# Designing a minibinder against diphthamide biosynthesis protein 3

A tyrosine in a loop near the N-terminus is the landmark of this site on diphthamide biosynthesis protein 3. On one side of it lies an acidic stretch, and on the other a patch of prolines and cysteines. Nothing here is measured in a laboratory: both structures and outcomes are computed predictions.

Target: MSDDEGISIYDEVEIEDMTFDEAMGVYQFPCPCGDKFQITLEDLLDEQDIAVCPSCSLMIRVIFDLDDLPKPPTSGASGGQVPITA

Starting binder: SSAMAAKIRAQMEHLETFVETRGRKYPEAREELVERRERVLAEVERLLGRVSLAELFSIIMSRIIEITARFMAMKRRIKARAARAKKSLNQ

Predicted complex (target, then binder):
Amino acid sequence: MSDDEGISIYDEVEIEDMTFDEAMGVYQFPCPCGDKFQITLEDLLDEQDIAVCPSCSLMIRVIFDLDDLPKPPTSGASGGQVPITA
Amino acid sequence: SSAMAAKIRAQMEHLETFVETRGRKYPEAREELVERRERVLAEVERLLGRVSLAELFSIIMSRIIEITARFMAMKRRIKARAARAKKSLNQ
């Protein structure tokens, strides 16, 4: 990946250690700046593995297997934790 | 400002959690992570009131980035050692 040549990856994070926000469809992980790194499930399925903090320039590489990702939403209601959106 | 103080507190809580969780998952790295965290705490104590909070935030950020980079290098070595040990046990 061409951006990795000039990118300082702050951390490498296994997806099991990230929190999935079901309402937004994003995986999140705490950033030392006080915000959170974010990457969408859509991006992960599209083979993107860099989560970026929206408040600072830090980036992390997300370690995952496609088999660890939830299937597309509503496929047999497999998500188990489907909160009421309120 | 109180907003910057809250950001610094979040940085220190992040470091505490980082050391705790990574030290539990990778016990071989725990001693160094704890030692480096304590160095940051001591540095913050010495600088508080002597530099602006914005400067302190930047310093702490640099320390956290450095600690995390060193941990990634340690993790790489720990994983390599574990793979070798697993191979030996299969004999």

The 91-residue binder meets the target with helices 1 and 3. Its H14 and T68 hydrogen-bond to that tyrosine, Y10, while F57, M61 and I64 cover the target's P32 and C33 between them. Each candidate is compared with the template, the best design so far. Mutations always refer to the binder.

## T68W

T68W makes predicted binding much weaker. In helix 3, threonine hydrogen-bonds to the target's Y10 and nestles against Y10 and D11. With tryptophan, no reliable complex emerges, probably because the large ring lacks both the room and the threonine's hydroxyl.

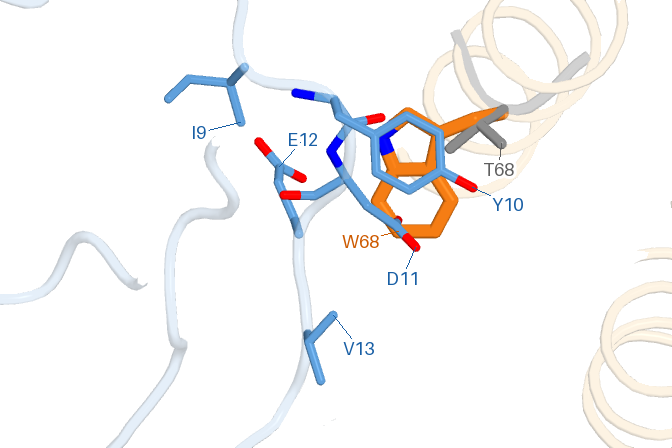
T68W laid onto the template's pose near target Y10 and D11, with the old side chain gray, the new one orange and target residues blue. Here and below, any dashes link polar atoms that lie close in one sampled model; a bond that most other predictions lack is treated as absent in the text.

## K25M

With K25M, the candidate is predicted to bind more weakly. The helix 1 lysine forms salt bridges with the target's E14 and D17, whereas methionine finds no lasting partner. Similar length apparently cannot make up for the missing charge.

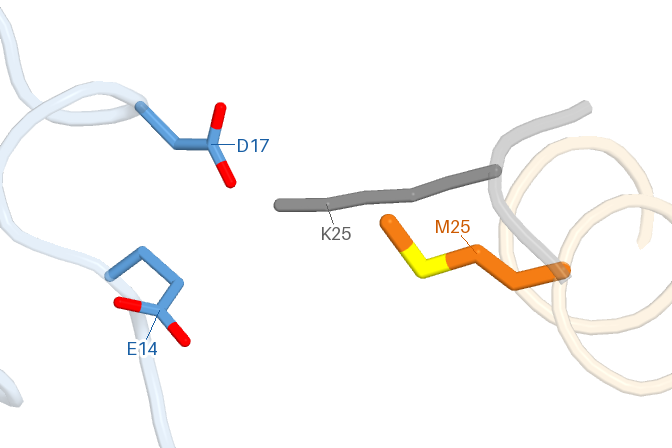
K25M with target E14 and D17.

## M72Q

Predicted binding is weaker after M72Q. Methionine in helix 3 lies across the target's Y10, D11 and E12. Glutamine trades that coverage for a hydrogen bond to D11, and binder K75 gains a salt bridge to target E14. The new polar contacts seem not to repay the lost packing.

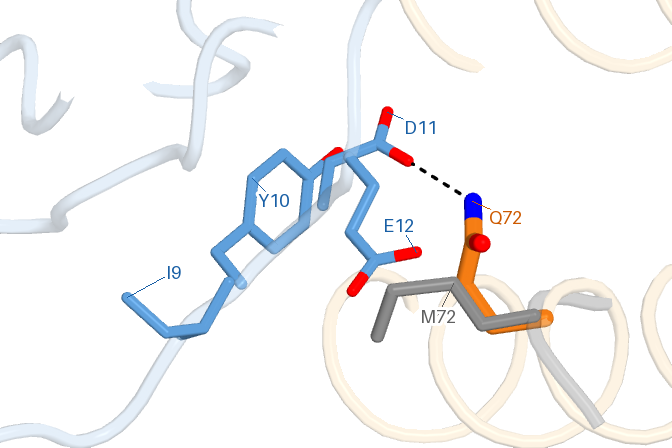
M72Q beside target residues I9 to E12.

## Q11R + K25P + F57Y

The Q11R + K25P + F57Y candidate is predicted to bind far more weakly and has no dependable pose. In the template, Q11 grazes target P32, K25 pairs with E14 and D17, and F57 rests on C33. Proline removes a charge and tends to disrupt helices, making it a plausible but unproven culprit.

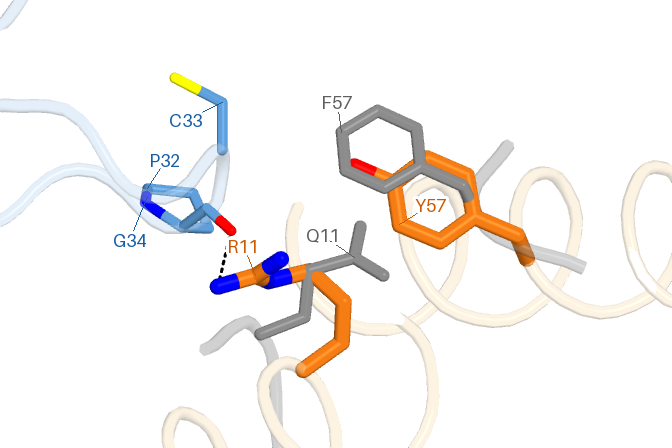
Q11R and F57Y with target P32, C33 and G34.

## K25R + M72F + K79Y

K25R + M72F + K79Y leaves predicted binding much weaker, with the placement uncertain. Position 25 keeps its charge, but a rigid ring replaces the methionine over target Y10 to E12, and a lysine just reaching E14 becomes neutral. Any of these mutations could contribute.

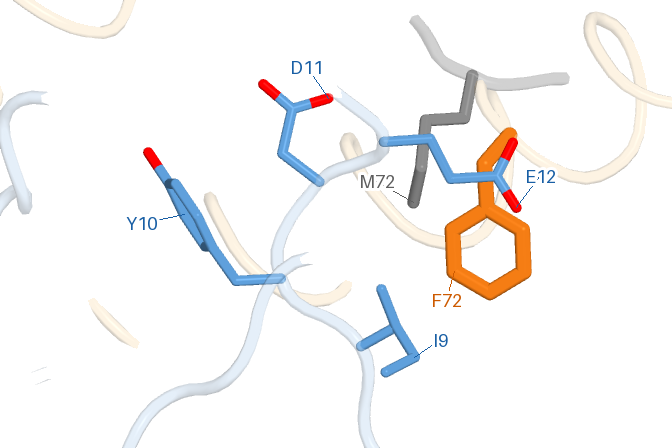
M72F beside target residues I9 to E12.

## I64W

After I64W, the binder is predicted to bind much more weakly. The helix 3 isoleucine sits against the target's Y10 and P32, and the tryptophan candidate has no trustworthy pose. The space between those rings is probably too small for an indole.

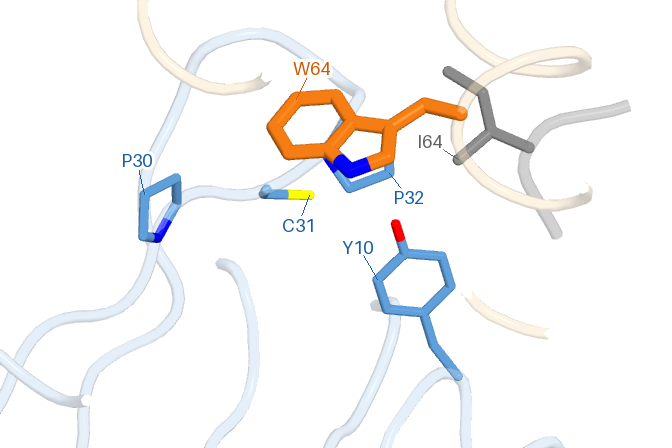
I64W with target Y10, P30, C31 and P32.

## F18H

F18H leaves predicted binding essentially unchanged. Either ring at this helix 1 position only brushes the target's D11, which suggests a peripheral role, although binder M72 loses its contact with Y10. The template is retained.

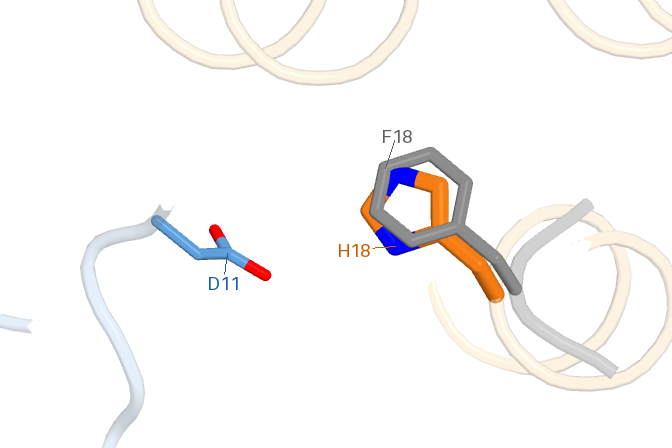
F18H near target D11.

## Q11E + R22M + K25R

Predicted binding is far weaker with Q11E + R22M + K25R, and no reliable arrangement appears. R22M removes the charge that pairs with target D11, Q11E puts an acid near P32, and K25R alters the partner of E14 and D17. A more negative helix 1 may suit this acidic target poorly.

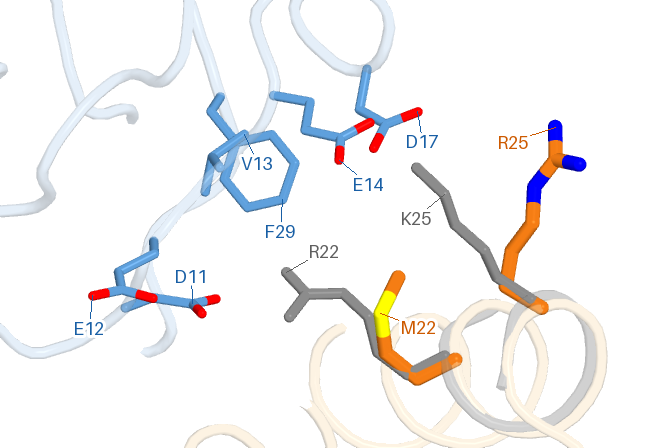
K25R and R22M laid onto the template's pose near target D11, E14, D17 and F29.

## H14F

With H14F, the candidate is predicted to bind more tightly. Histidine in helix 1 hydrogen-bonds to the target's Y10 and leans on P30, C31 and P32. Phenylalanine gives up the bond but keeps the packing, and binder M61 now also reaches target L58. A nonpolar ring likely suits the proline-rich patch better. This candidate becomes the template.

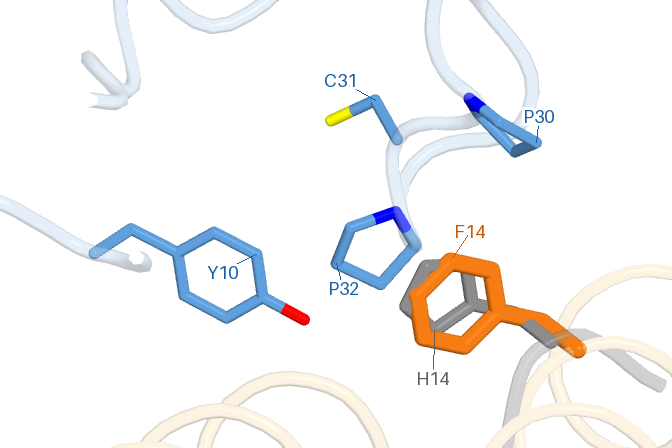
H14F with target Y10, P30, C31 and P32.

## F14L + F57V + I64Y

For F14L + F57V + I64Y, predicted binding is much weaker and the pose is unresolved. The rings over target P30 to C33 give way to smaller side chains, while position 64, beside P32, grows. Lost coverage and crowding are both plausible causes.

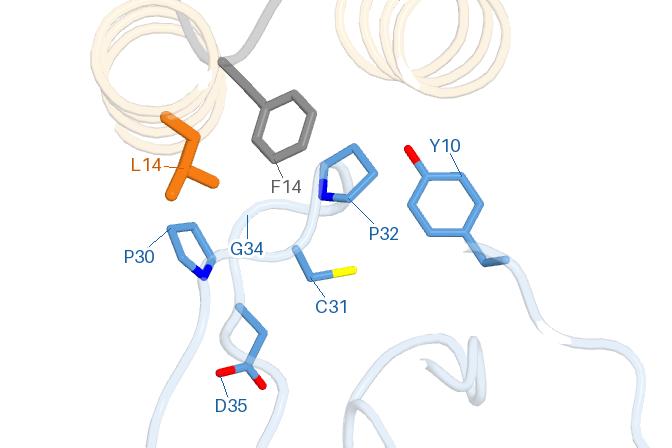
F14L near target Y10, P30, C31 and P32.

## T17D + F18M + S88K

T17D + F18M + S88K makes predicted binding stronger. Binder positions 17, in helix 1, and 88, in helix 3, have no persistent target contact before or after, and M18 loses the phenylalanine's faint touch on Y10 and D11. The contacts do not explain the gain, and no single mutation can be credited. All three enter the template.

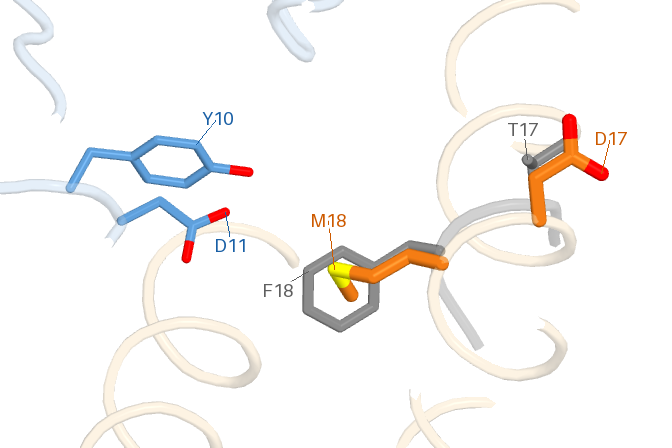
F18M and T17D with target Y10 and D11.

## R22Y + Y26K + F57W

The R22Y + Y26K + F57W candidate is predicted to bind far more weakly. Y22 offers target D11 a hydrogen bond in place of a salt bridge, loop position 26 loses its light contact with E14, and W57 still rests on C33. The template's salt bridges from K75 and K79 to E14 also vanish, so poorer charge pairing is a likely factor.

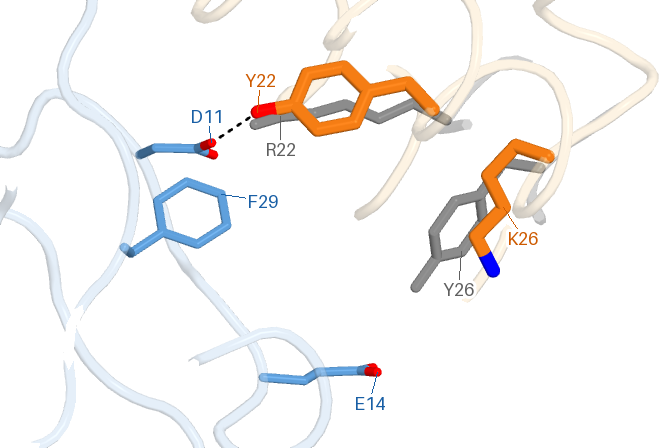
R22Y and Y26K with target D11, E14 and F29.

## K25R + Y26Q + F57Y

Predicted binding is weaker for K25R + Y26Q + F57Y. Arginine preserves the salt bridge to target D17, but Q26 falls away from E14 and Y57 only skims C33. Binder K75 and K79 again lose their bridges to E14. Both candidates showing this loss replace Y26 and F57, so those roles cannot be separated.

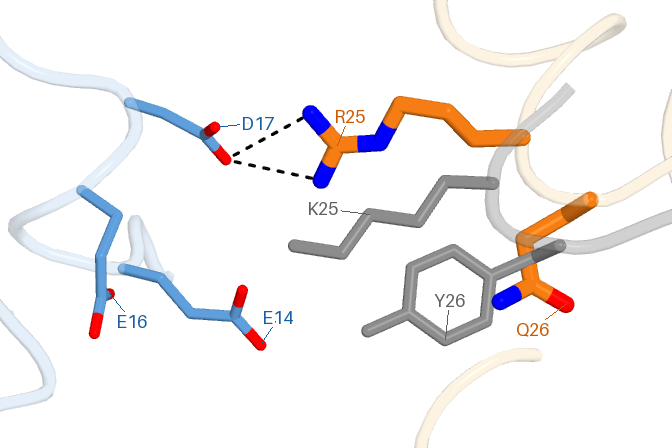
K25R and Y26Q with target E14, E16 and D17.

## R22L + Y26I + R76K

R22L + Y26I + R76K yields much weaker predicted binding. In helix 3, K76 keeps the arginine's salt bridge to target E12 and adds packing, but neither L22 nor I26 holds any target contact. Binder K75 switches its bridge from E14 to D11, and K79 settles against E14. These shifts apparently cannot compensate, perhaps chiefly for the loss of R22's bridge to D11.

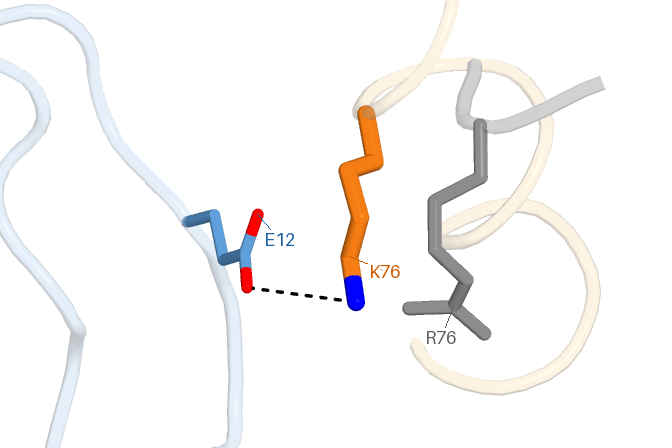
R76K with target E12.

## R22H

With R22H alone, the binder is predicted to bind much more weakly. Histidine, shorter and usually neutral, scarcely reaches target D11, and binder K75 loses its bridge to E14. This isolates position 22 and suggests that arginine's reach and charge help hold the acidic strand in place.

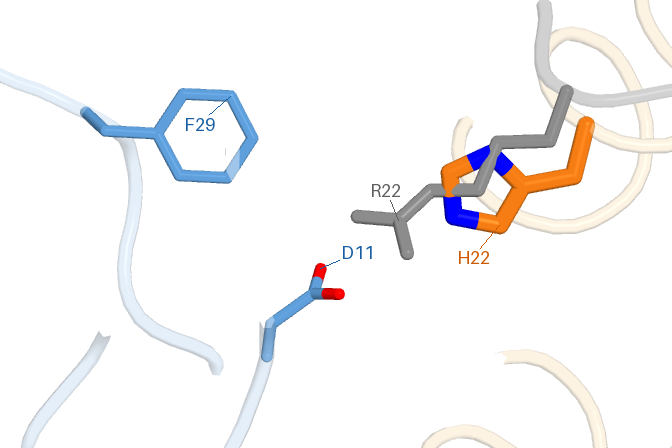
R22H with target D11 and F29.

## M72R

Predicted binding stays about the same with M72R. Arginine loses methionine's contact with target Y10 but still lies along D11 and E12, adding a salt bridge to E12 and a hydrogen bond to the I9 backbone. Unlike glutamine, it keeps much of the packing, which may be why it is tolerated. The template keeps M72.

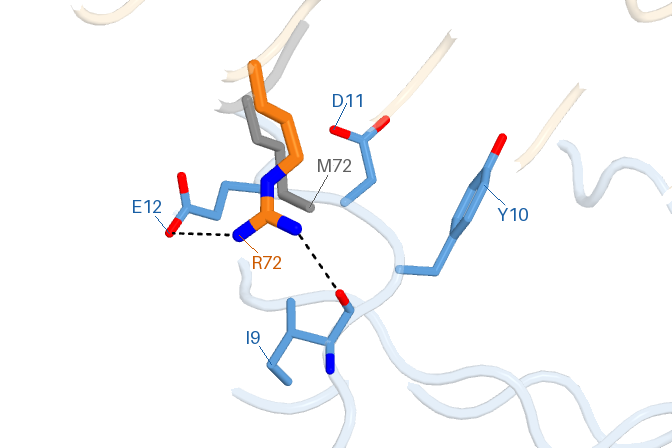
M72R beside target residues I9 to E12.

## I64L + I65L + M72R

The I64L + I65L + M72R candidate is predicted to bind far more weakly. L64 still meets target P32 and L65 still meets Y10, but R72 now rests only on D11. Binder A10 gains contact with G34, and Q11 with C33 and the P32 backbone, hinting at a shifted pose. Since M72R alone makes little difference, the leucines' altered branching may be responsible, by itself or together with the arginine.

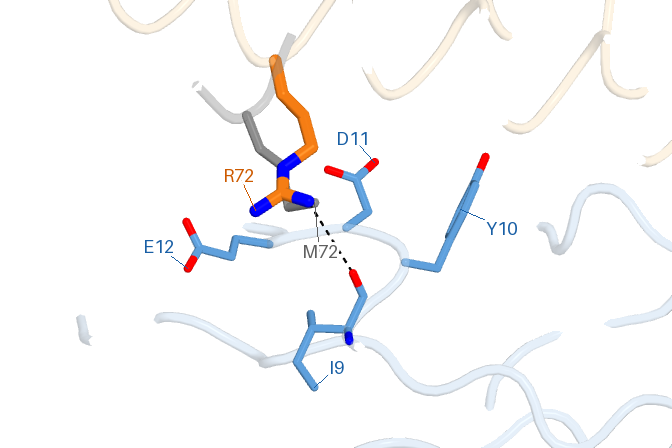
M72R, in the triple mutant, beside target residues I9 to E12.

## What this target wants

The best design carries H14F + T17D + F18M + S88K. It is predicted to bind much more tightly than the starting binder, with a confidently modelled interface.

Final binder: SSAMAAKIRAQMEFLEDMVETRGRKYPEAREELVERRERVLAEVERLLGRVSLAELFSIIMSRIIEITARFMAMKRRIKARAARAKKKLNQ

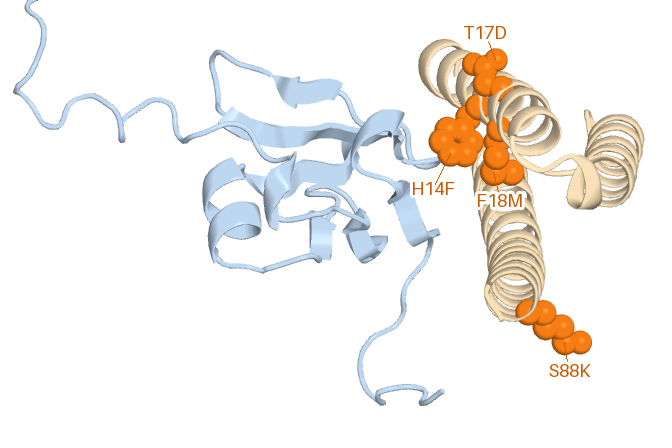
The final complex, with the target pale blue, the binder pale orange and side chains that differ from the start as orange spheres.

The predictions favor nonpolar cover for the target's P30 to C33. Phenylalanine outperforms histidine at binder position 14, and F57, M61 and I64 complete the patch. Around target Y10, they favor a close fit from I65 and the small, hydrogen-bonding T68. Position 72 suits a long, flexible side chain, methionine or arginine, lying along D11 and E12.

The target's acidic stretch calls for positive partners: R22 for D11, K25 for D17, R76 for E12, and K75 and K79 for E14. Position 22 has the strongest support, since every candidate replacing its arginine is predicted to bind much more weakly.

The predictions argue against tryptophan at 64 or 68, glutamine at 72, and loss of charge at 22 or 25. They also suggest caution in replacing Y26, F57 or the isoleucines at 64 and 65 with similar residues, although that evidence comes only from combined mutations.